# A nanobody on the surface of an iron-sulfur flavoprotein

The surface this nanobody covers is a loop running into a helix, where hydrophobic side chains lie beside acidic ones, with another helix at the edge. It belongs to an iron-sulfur flavoprotein from Methanomicrobia.

Target sequence: MKIVGISSSPRGKNSNTLKLLDAALEGAEKAGAEVESIDVAKLKVKYCTACNKCQETGVCSIKDDYNGVLEKLLDADGIIWSSPNYITNVTAQLKTVFDRSPLVIHEQLFDGKCGLSLTTAGSDELDFVLGIMDNFMLHCGGNSIGGVGCAVARGPEAMEVAIEKSRDKGKDLVEAIKEKRKYPEQEAVHEAWREHFKYVILANKEQWTHNCDYWIEKGWMKV

Starting nanobody: EVQLVESGGGLVQPGGSLRLSCAASGFSKNNRYMAWFRQAPGKEREGVSGIRPSSGSTYYADSVKGRFTISSDNAKNTVYLQMNSLRPEDTAVYYCARGLGGPGVTDPDVLSPYWGKGTLVTVSS

Modelled complex:
């Protein structure tokens, strides 16, 4: 079982969010997973150009670090998303990875994967930032077991509790995958997104041949 | 550790045949696009053939169409390239690659990071 953790803070090793991610990866590793951490803030991920070439070919045409990151995400069984709260959102470094992922949402490429989300903030807005990462996972076809957030202004004891919760959440991620845990409310989200993209892909079937071929292969669309 | 291991290269006379193999190991997912690329001395790496093992969809470069056949053995996680009617211009190091995309992806820089070490094919009298 492979778990990939994503860190996204420009502060690197000085990030409080990284403390949560490291704990969650430790928890997953102790539960028997192979773990890998990817710091996307250190990578070269250019802005999406909205060219839609990926829908035609199944791969982004921009030659940078994005395709390597996506390949590792797709090879994983579980994904741990993390970002500090930057202006009521994830960091720009993580958002560019999300923006470069229209293939992932068109083809629901996180189908069968499970994730969790981690954040820290100065004072608040934890649920909003967690929701952004959880929604990306869900809308791309994956499941979420929720997440952990910490407002750093609450002091070091609150941070130690969040670290412990993150470790436990990392263990639970591995267990959720092993037991093939059910998510009936999230399945309704997946069905809605599959129905939406069925119409989008059918409307573009002569151009977006990779989308079509993949959907037929998955049994989501007839020949 | 993920690995792609090519084998079956060697020296062959013009008009001869070789079969290349690419064994994939250590990947959690085994249904990805698999492709053969080649690099002749002094030239850029170019796409030769590819297959999506799950659907059987294939691609052939115009220069090899009708002479080369790609196939997969999903039980062994292995992809084969049968090369018939070999010509001196087929002389190259042949690389196996695995990644994103599908039939028709020919740019090695786009396909993604999993490559074998290559196997040398020499076509000479």
């Amino acid at each position: 079982m492979k778990i990939v953790g994503i860190s996204s803070s420009p502060r690197g090793k000085n990030s409080n969010t990284l403390k949560l991610l490291d704990a969650a990866l430790e928890g997953a590793e102790k539960a028997g997973a192979e773990v890998e951490s990817i710091d996307v803030a250190k990578l070269k991920v250019k802005y999406c150009t909205a060219c839609n070439k990926c829908q035609e070919t199944g791969v982004c045409s921009i030659k940078d670090d994005y395709n390597g990151v996506l390949e590792k995400l797709l090879d994983a069984d579980g994904i741990i998303w993390s970002s500090p709260n930057y202006i009521t959102n994830v960091t720009a470094q993580l958002k560019t990875v999300f923006d470069r992922s229209p293939l992932v949402i068109h083809e629901q490429l996180f189908d069968g994967k499970c994730g969790l989300s981690l954040t820290t903030a100065g004072s608040d807005e934890l649920d909003f930032v967690l929701g952004i990462m959880d929604n990306f996972m869900l809308h791309c076809g994956g499941n979420s077991i929720g997440g952990v957030g910490c407002a750093v202004a609450r002091g070091p004891e609150a941070m130690e509790v969040a670290i412990e919760k993150s470790r436990d959440k990392g263990k639970d991620l591995v267990e959720a995958i092993k037991e093939k845990r059910k998510y009936p409310e999230q399945e309704a989200v997946h069905e809605a997104w599959r129905e939406h993209f069925k119409y989008v892909i059918l409307a573009n079937k002569e151009q977006w041949t990779h989308n079509c071929d993949y959907w037929i292969e998955k049994g989501w669309m007839k020949v | 550790e993920v690995q792609l291991v090519e084998s079956g290269g060697g020296l062959v006379q013009p008009g001869g045949s070789l079969r290349l193999s690419c064994a994939a190991s250590g990947f959690s997912k085994n249904n990805r696009y698999m492709a053969w690329f080649r690099q002749a001395p002094g030239k850029e790496r170019e796409g030769v053939s590819g297959i999506r093992p799950s659907s059987g969809s294939t691609y052939y470069a115009d220069s090899v169409k009708g002479r080369f056949t790609i196939s997969s053995d999903n039980a062994k996680n292995t992809v084969y390239l049968q090369m018939n009617s070999l010509r001196p211009e087929d002389t190259a190091v042949y690389y196996c690659a695995r990644g994103l995309g599908g039939p028709g992806v020919t740019d090695p820089d786009v396909l993604s990071p999993y490559w074998g070490k290559g196997t040398l094919v020499t076509v000479s009298s």

Every structure and binding effect here is computed, not measured. Residues are numbered sequentially along each chain, not by an antibody scheme. Each trial makes replacements in the binder's CDR loops and is compared with the reference, the best design so far, which is initially the starting nanobody.

## CDR3 against the target's loop and helix

Q: In trial 1, what do L100->W and L111->V do?

A: The calculation rates the pair about level with the reference, which stays. Binder L100 lies against target V59, N67 and L70. The larger tryptophan instead reaches target G58, L74, L109, H210 and Y214 and hydrogen-bonds to E107. Binder S28, K29 and G101 lose backbone hydrogen bonds, perhaps offsetting those gains. Position 111 makes no lasting contact either way.

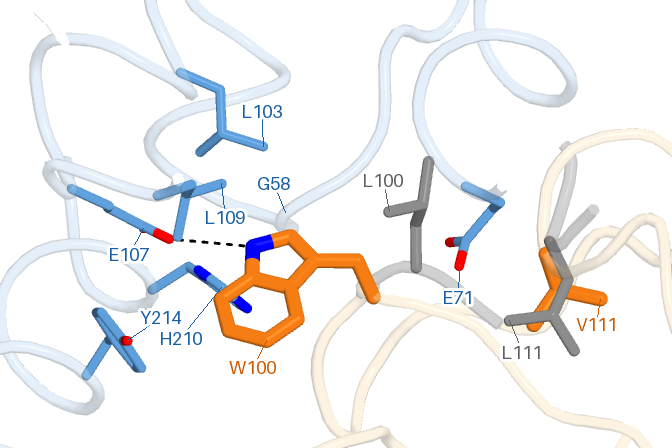
L100->W and L111->V near target G58, E107, H210 and Y214, with old side chains gray, new ones orange and target residues blue. The close-ups each come from a single predicted structure, whose polar contacts are dashed; the text counts only contacts that most of the models share.

Q: How do G101->P and P113->L fare in trial 2?

A: The variant is expected to be a weaker binder and is dropped. Binder G101 shares a backbone hydrogen bond with target G58, and P113 rests on target G68. Proline restricts the backbone and lacks an amide hydrogen, which could disturb the G58 pairing, but the variant cannot be placed reliably and either replacement may be responsible.

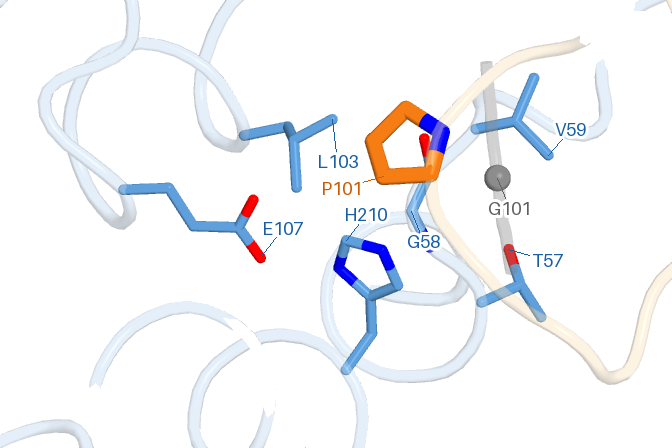
G101->P overlaid on the earlier pose, near target T57, G58 and V59.

Q: Trial 3 pairs N31->L in CDR1 with V110->L. What follows?

A: The calculation favors the pair, and both enter the reference. Position 31 has no stable contact before or after. Binder L110 keeps valine's packing against target S61 and K63 but gives up V59 and a backbone hydrogen bond to N67. These contacts do not explain the gain.

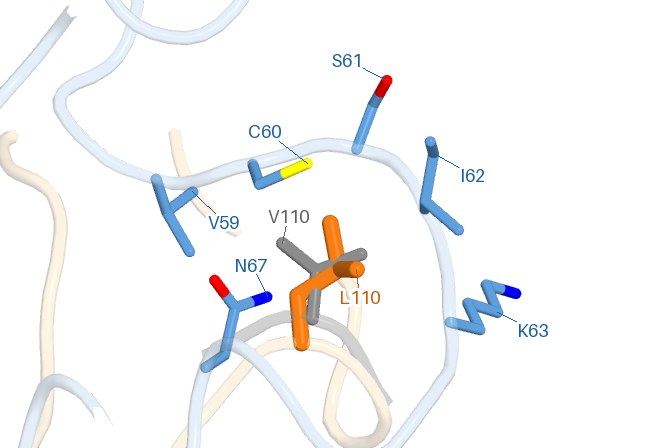
V110->L beside target V59, S61, K63 and N67.

## CDR1 at the acidic rim, and the neighboring CDR3

Q: What does F27->H do alone in trial 4?

A: This design is expected to be a stronger binder and becomes the reference. Binder F27 only grazes target D75, whereas the smaller, more polar histidine settles against target K2. Binder R32 gains a salt bridge to D75, S28 trades backbone-mediated hydrogen bonds with D75 for packing, and K29 loses its bridge to target D77. The benefit may come from this wider rearrangement.

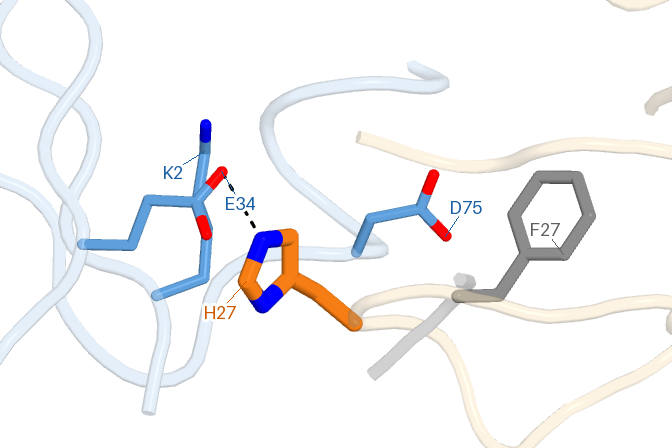
F27->H with target K2, E34 and D75.

Q: What comes of S28->T with L100->W in trial 5?

A: The pair is strongly disfavored by the calculation and is discarded. In the reference, binder S28 hydrogen-bonds to target D75, while L100 nestles among target V59, N67, L70 and E71, its backbone bonded to E71. The variant has no dependable pose in which to trace new contacts.

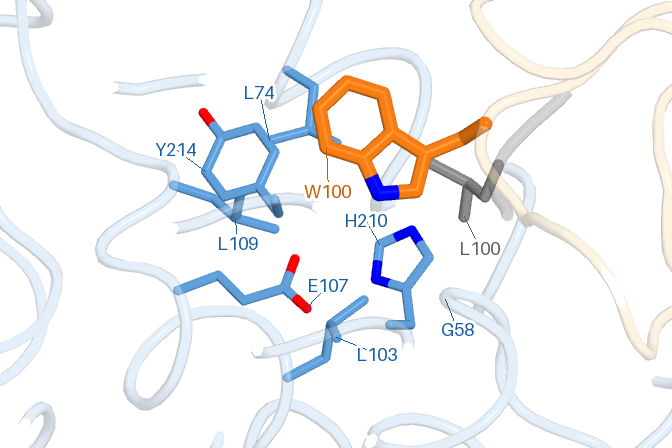
L100->W among target G58, L74, H210 and Y214.

Q: And L100->W with D109->E, in trial 6?

A: A much weaker binder is expected, so the reference stands. The replacements enlarge both the buried-looking leucine and the aspartate that forms a salt bridge with target K63. With the binder's placement uncertain, this trial cannot separate their effects.

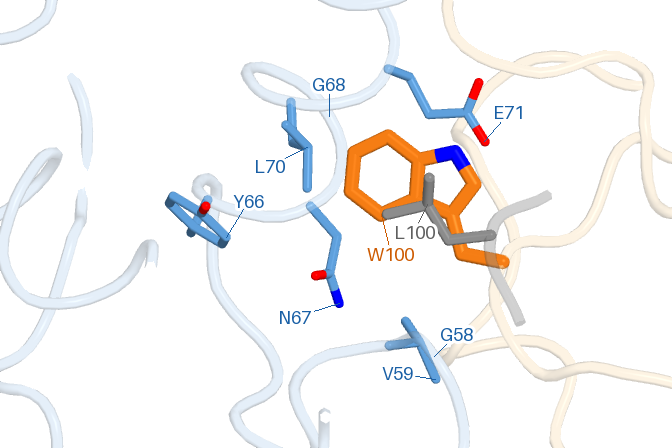
L100->W overlaid on the earlier pose, near target V59, N67, L70 and E71.

Q: Trial 7 takes D109->E by itself. How does it compare?

A: Predicted binding is essentially unchanged, and D109 stays. Glutamate keeps the charge and still lies against target K63, but the longer side chain no longer forms the salt bridge. That bridge appears dispensable, which points to tryptophan as the problem in trial 6.

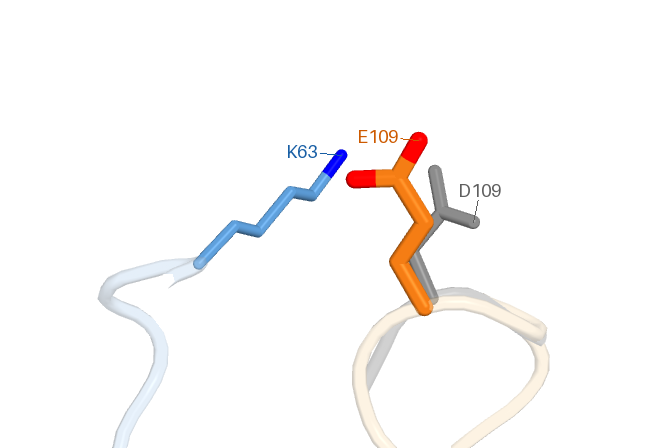
D109->E next to target K63.

Q: What happens when S28->T joins D109->E in trial 8?

A: The calculation has no real preference, and neither is kept. Binder T28 lacks serine's hydrogen bond and packing with target D75, and E109 again only leans on K63. Binder K29 regains its bridge to target D77 and P113 meets target E71, possibly compensating.

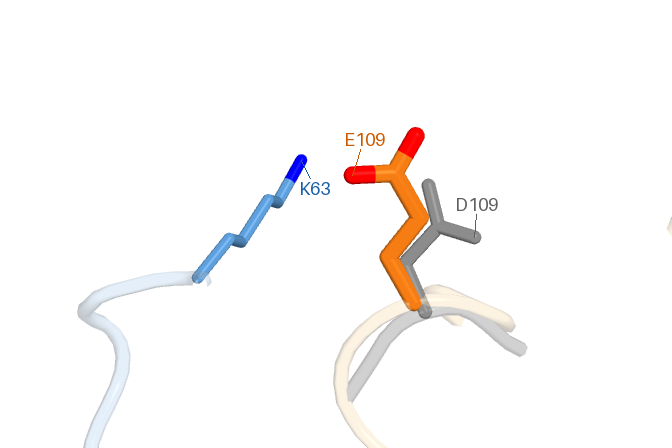
D109->E and target K63.

## Around target E71 and the adjoining loop

Q: In trial 9, what is the effect of R32->V and Y114->V?

A: The calculation strongly disfavors them, leaving the reference as it is. Binder R32 forms salt bridges with target E71 and D75 and lies along L74, while Y114 covers E71. Valine offers neither arginine's charge nor tyrosine's broad ring, a plausible reason why no convincing complex emerges.

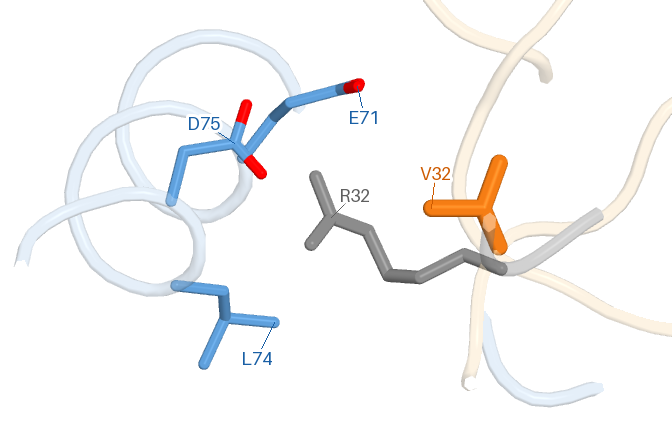
R32->V facing target E71, L74 and D75.

Q: How does R32->V do alongside L100->I in trial 10?

A: This variant is also expected to be a much weaker binder and is set aside. Its position on the target is unresolved. Losing the charge opposite target E71 and D75 is the feature shared with trial 9, though isoleucine may also fit poorly against target V59 and L70.

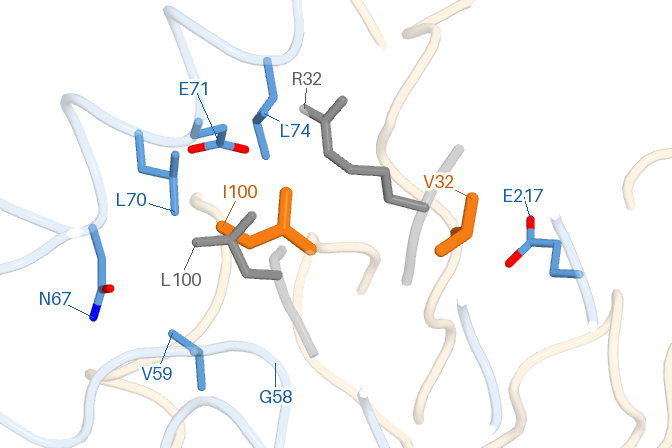
L100->I and R32->V with target V59, L70, E71 and L74.

Q: Trial 11 combines H27->F with L110->I. What results?

A: The combination is disfavored by the calculation and is not adopted. Binder residue 27 moves from target K2 to D75, and R32 loses its bridge to D75, while S28 and K29 make backbone-mediated bonds there. Binder I110 keeps target S61 and K63 and adds V59. Neither replacement can be blamed separately.

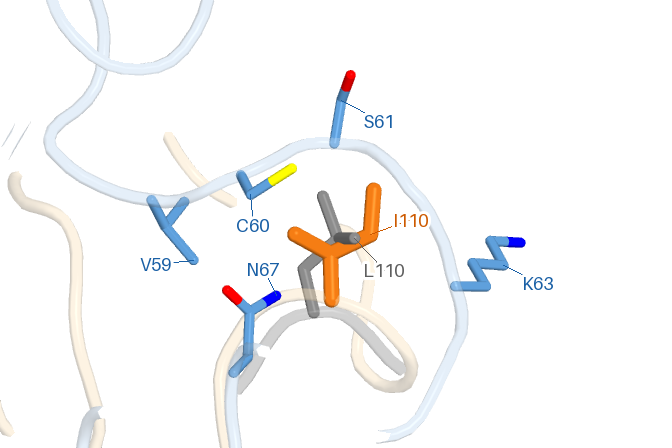
L110->I beside target V59, S61 and K63.

Q: What does L100->W do on its own in trial 12?

A: It is expected to give a far weaker binder, so leucine remains. No trustworthy pose replaces leucine's fit against target V59, N67, L70 and E71. The indole ring is probably too bulky for that spot. In trial 1, with V111 and an earlier background, it finds another resting place and only breaks even.

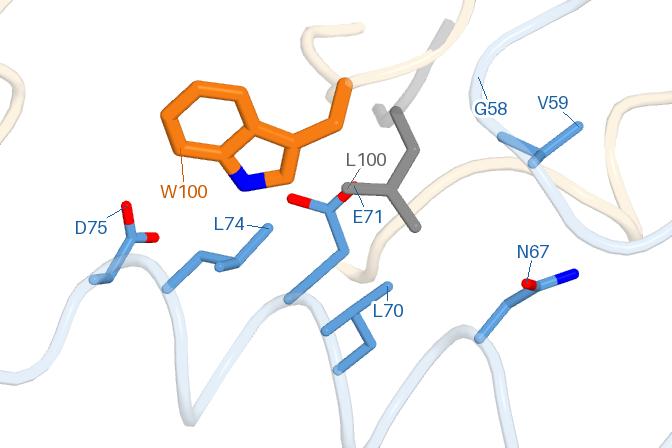
L100->W with target V59, N67, L70 and E71.

Q: Where do L100->I and G102->P lead in trial 13?

A: To a design heavily disfavored by the calculation, which is dropped. Isoleucine branches closer to the backbone than leucine, and proline stiffens the loop where binder G102 brushes target T57. Either could unseat CDR3, but without a reliable pose this remains conjecture.

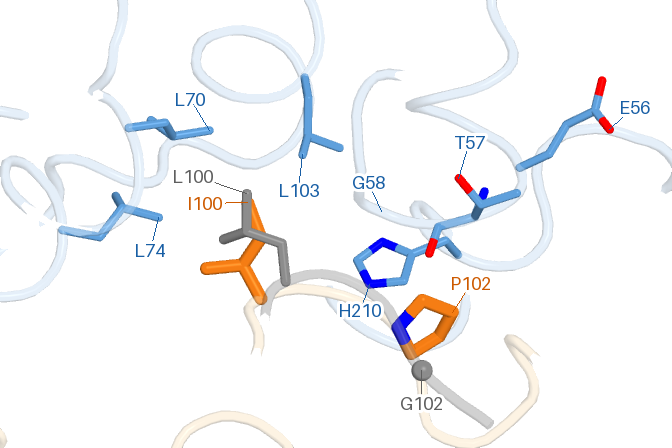
L100->I and G102->P near target T57, G58 and L70.

## CDR2 and the margins of the site

Q: What do S54->Q in CDR2 and P113->R in CDR3 do in trial 14?

A: Together they are expected to make a stronger binder, the new reference. Binder Q54 stays against target E217 without serine's hydrogen bond, and R113 sits on target G68, which proline only skims. Binder R98 loses its salt bridge to target E71, and L100 its backbone bond there. Fuller packing or added positive charge near an acidic helix may help, but neither replacement is isolated.

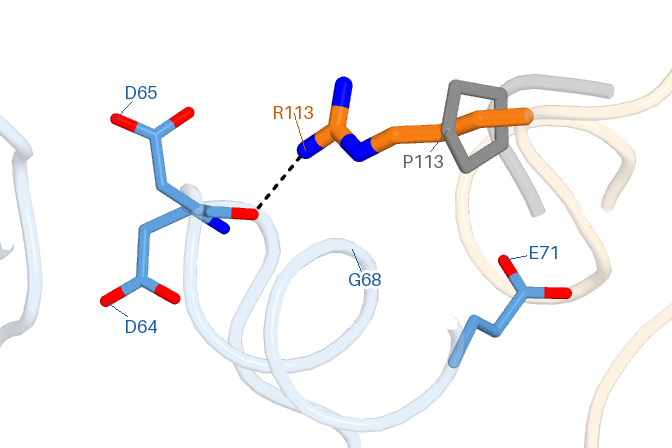
P113->R near target D64, D65, G68 and E71.

Q: Trial 15 applies Q54->S and L100->W. How does it fare?

A: The calculation disfavors it by a wide margin, and the reference holds. Binder Q54 touches target E217 and L100 occupies its patch around V59 and L70, but the variant's contacts cannot be established. Given trial 12, tryptophan is the likelier cause.

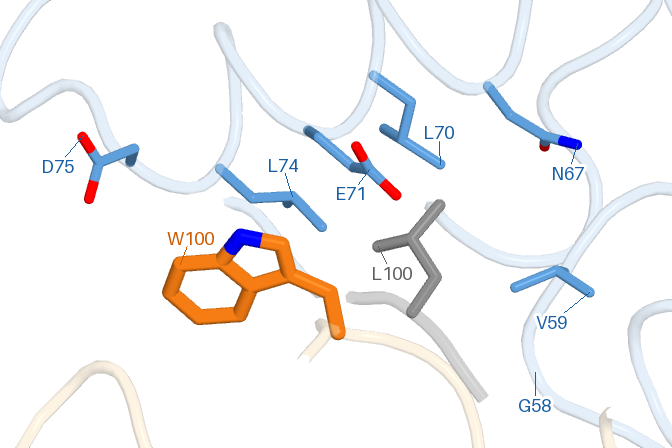
L100->W beside target V59, N67, L70 and L74.

Q: What is the outcome of H27->F with T106->I in trial 16?

A: The pair is favored by the calculation and is carried forward. Binder H27 contacts target K2 and hydrogen-bonds to E34, whereas F27 has no lasting partner, nor does either residue at 106. Binder S28 gains a hydrogen bond to the backbone of target D75, and K29 gains packing on D75 and a bridge to D77. Resettling of CDR1 may contribute. Compared with trials 4 and 11, this suggests that position 27 depends on context or that I106 helps indirectly.

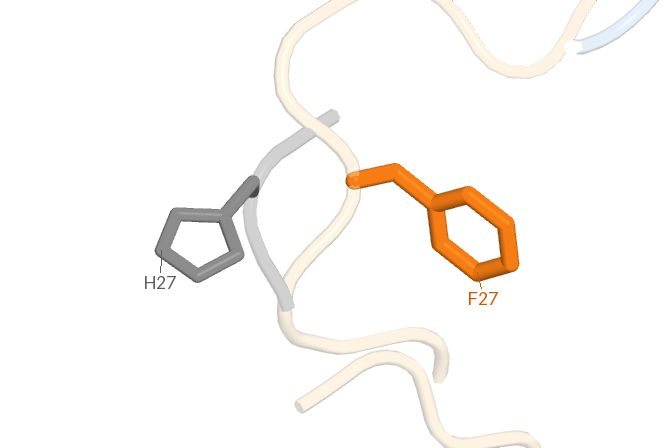
H27->F, with the old binder overlaid on the new pose and no target residue near enough to draw.

## The whole interface

The best design overall comes from trial 16. It carries N31->L, S54->Q, T106->I, V110->L and P113->R, with F27 restored. It is expected to be a much stronger binder than the start, and its modelled interface is moderately confident.

Final nanobody: EVQLVESGGGLVQPGGSLRLSCAASGFSKNLRYMAWFRQAPGKEREGVSGIRPQSGSTYYADSVKGRFTISSDNAKNTVYLQMNSLRPEDTAVYYCARGLGGPGVIDPDLLSRYWGKGTLVTVSS

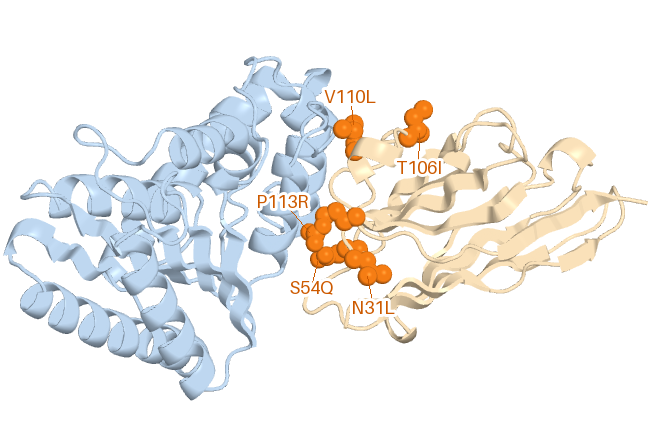
The final complex, with the target pale blue, the binder pale orange and side chains that differ from the start as orange spheres.

The predictions favor leucine at binder position 100, against target V59, N67 and L70, followed by glycines at 101 and 102 that pair with the backbone of target G58 and T57. They also favor designs with positive side chains facing the target's acids: binder R32 and R98 opposite E71 and D75, R113 opposite E71, K29 opposite D77 and R52 opposite E217. Target K63 is met by binder D107, D109 and L110.

Glutamate at binder 109 is tolerated, alone or with threonine at 28. The clearest thing to avoid is tryptophan at 100. Isoleucine there, proline at 101 or 102, and valine at 32 or 114 also appear only in disfavored designs, though each is tested only in a pair.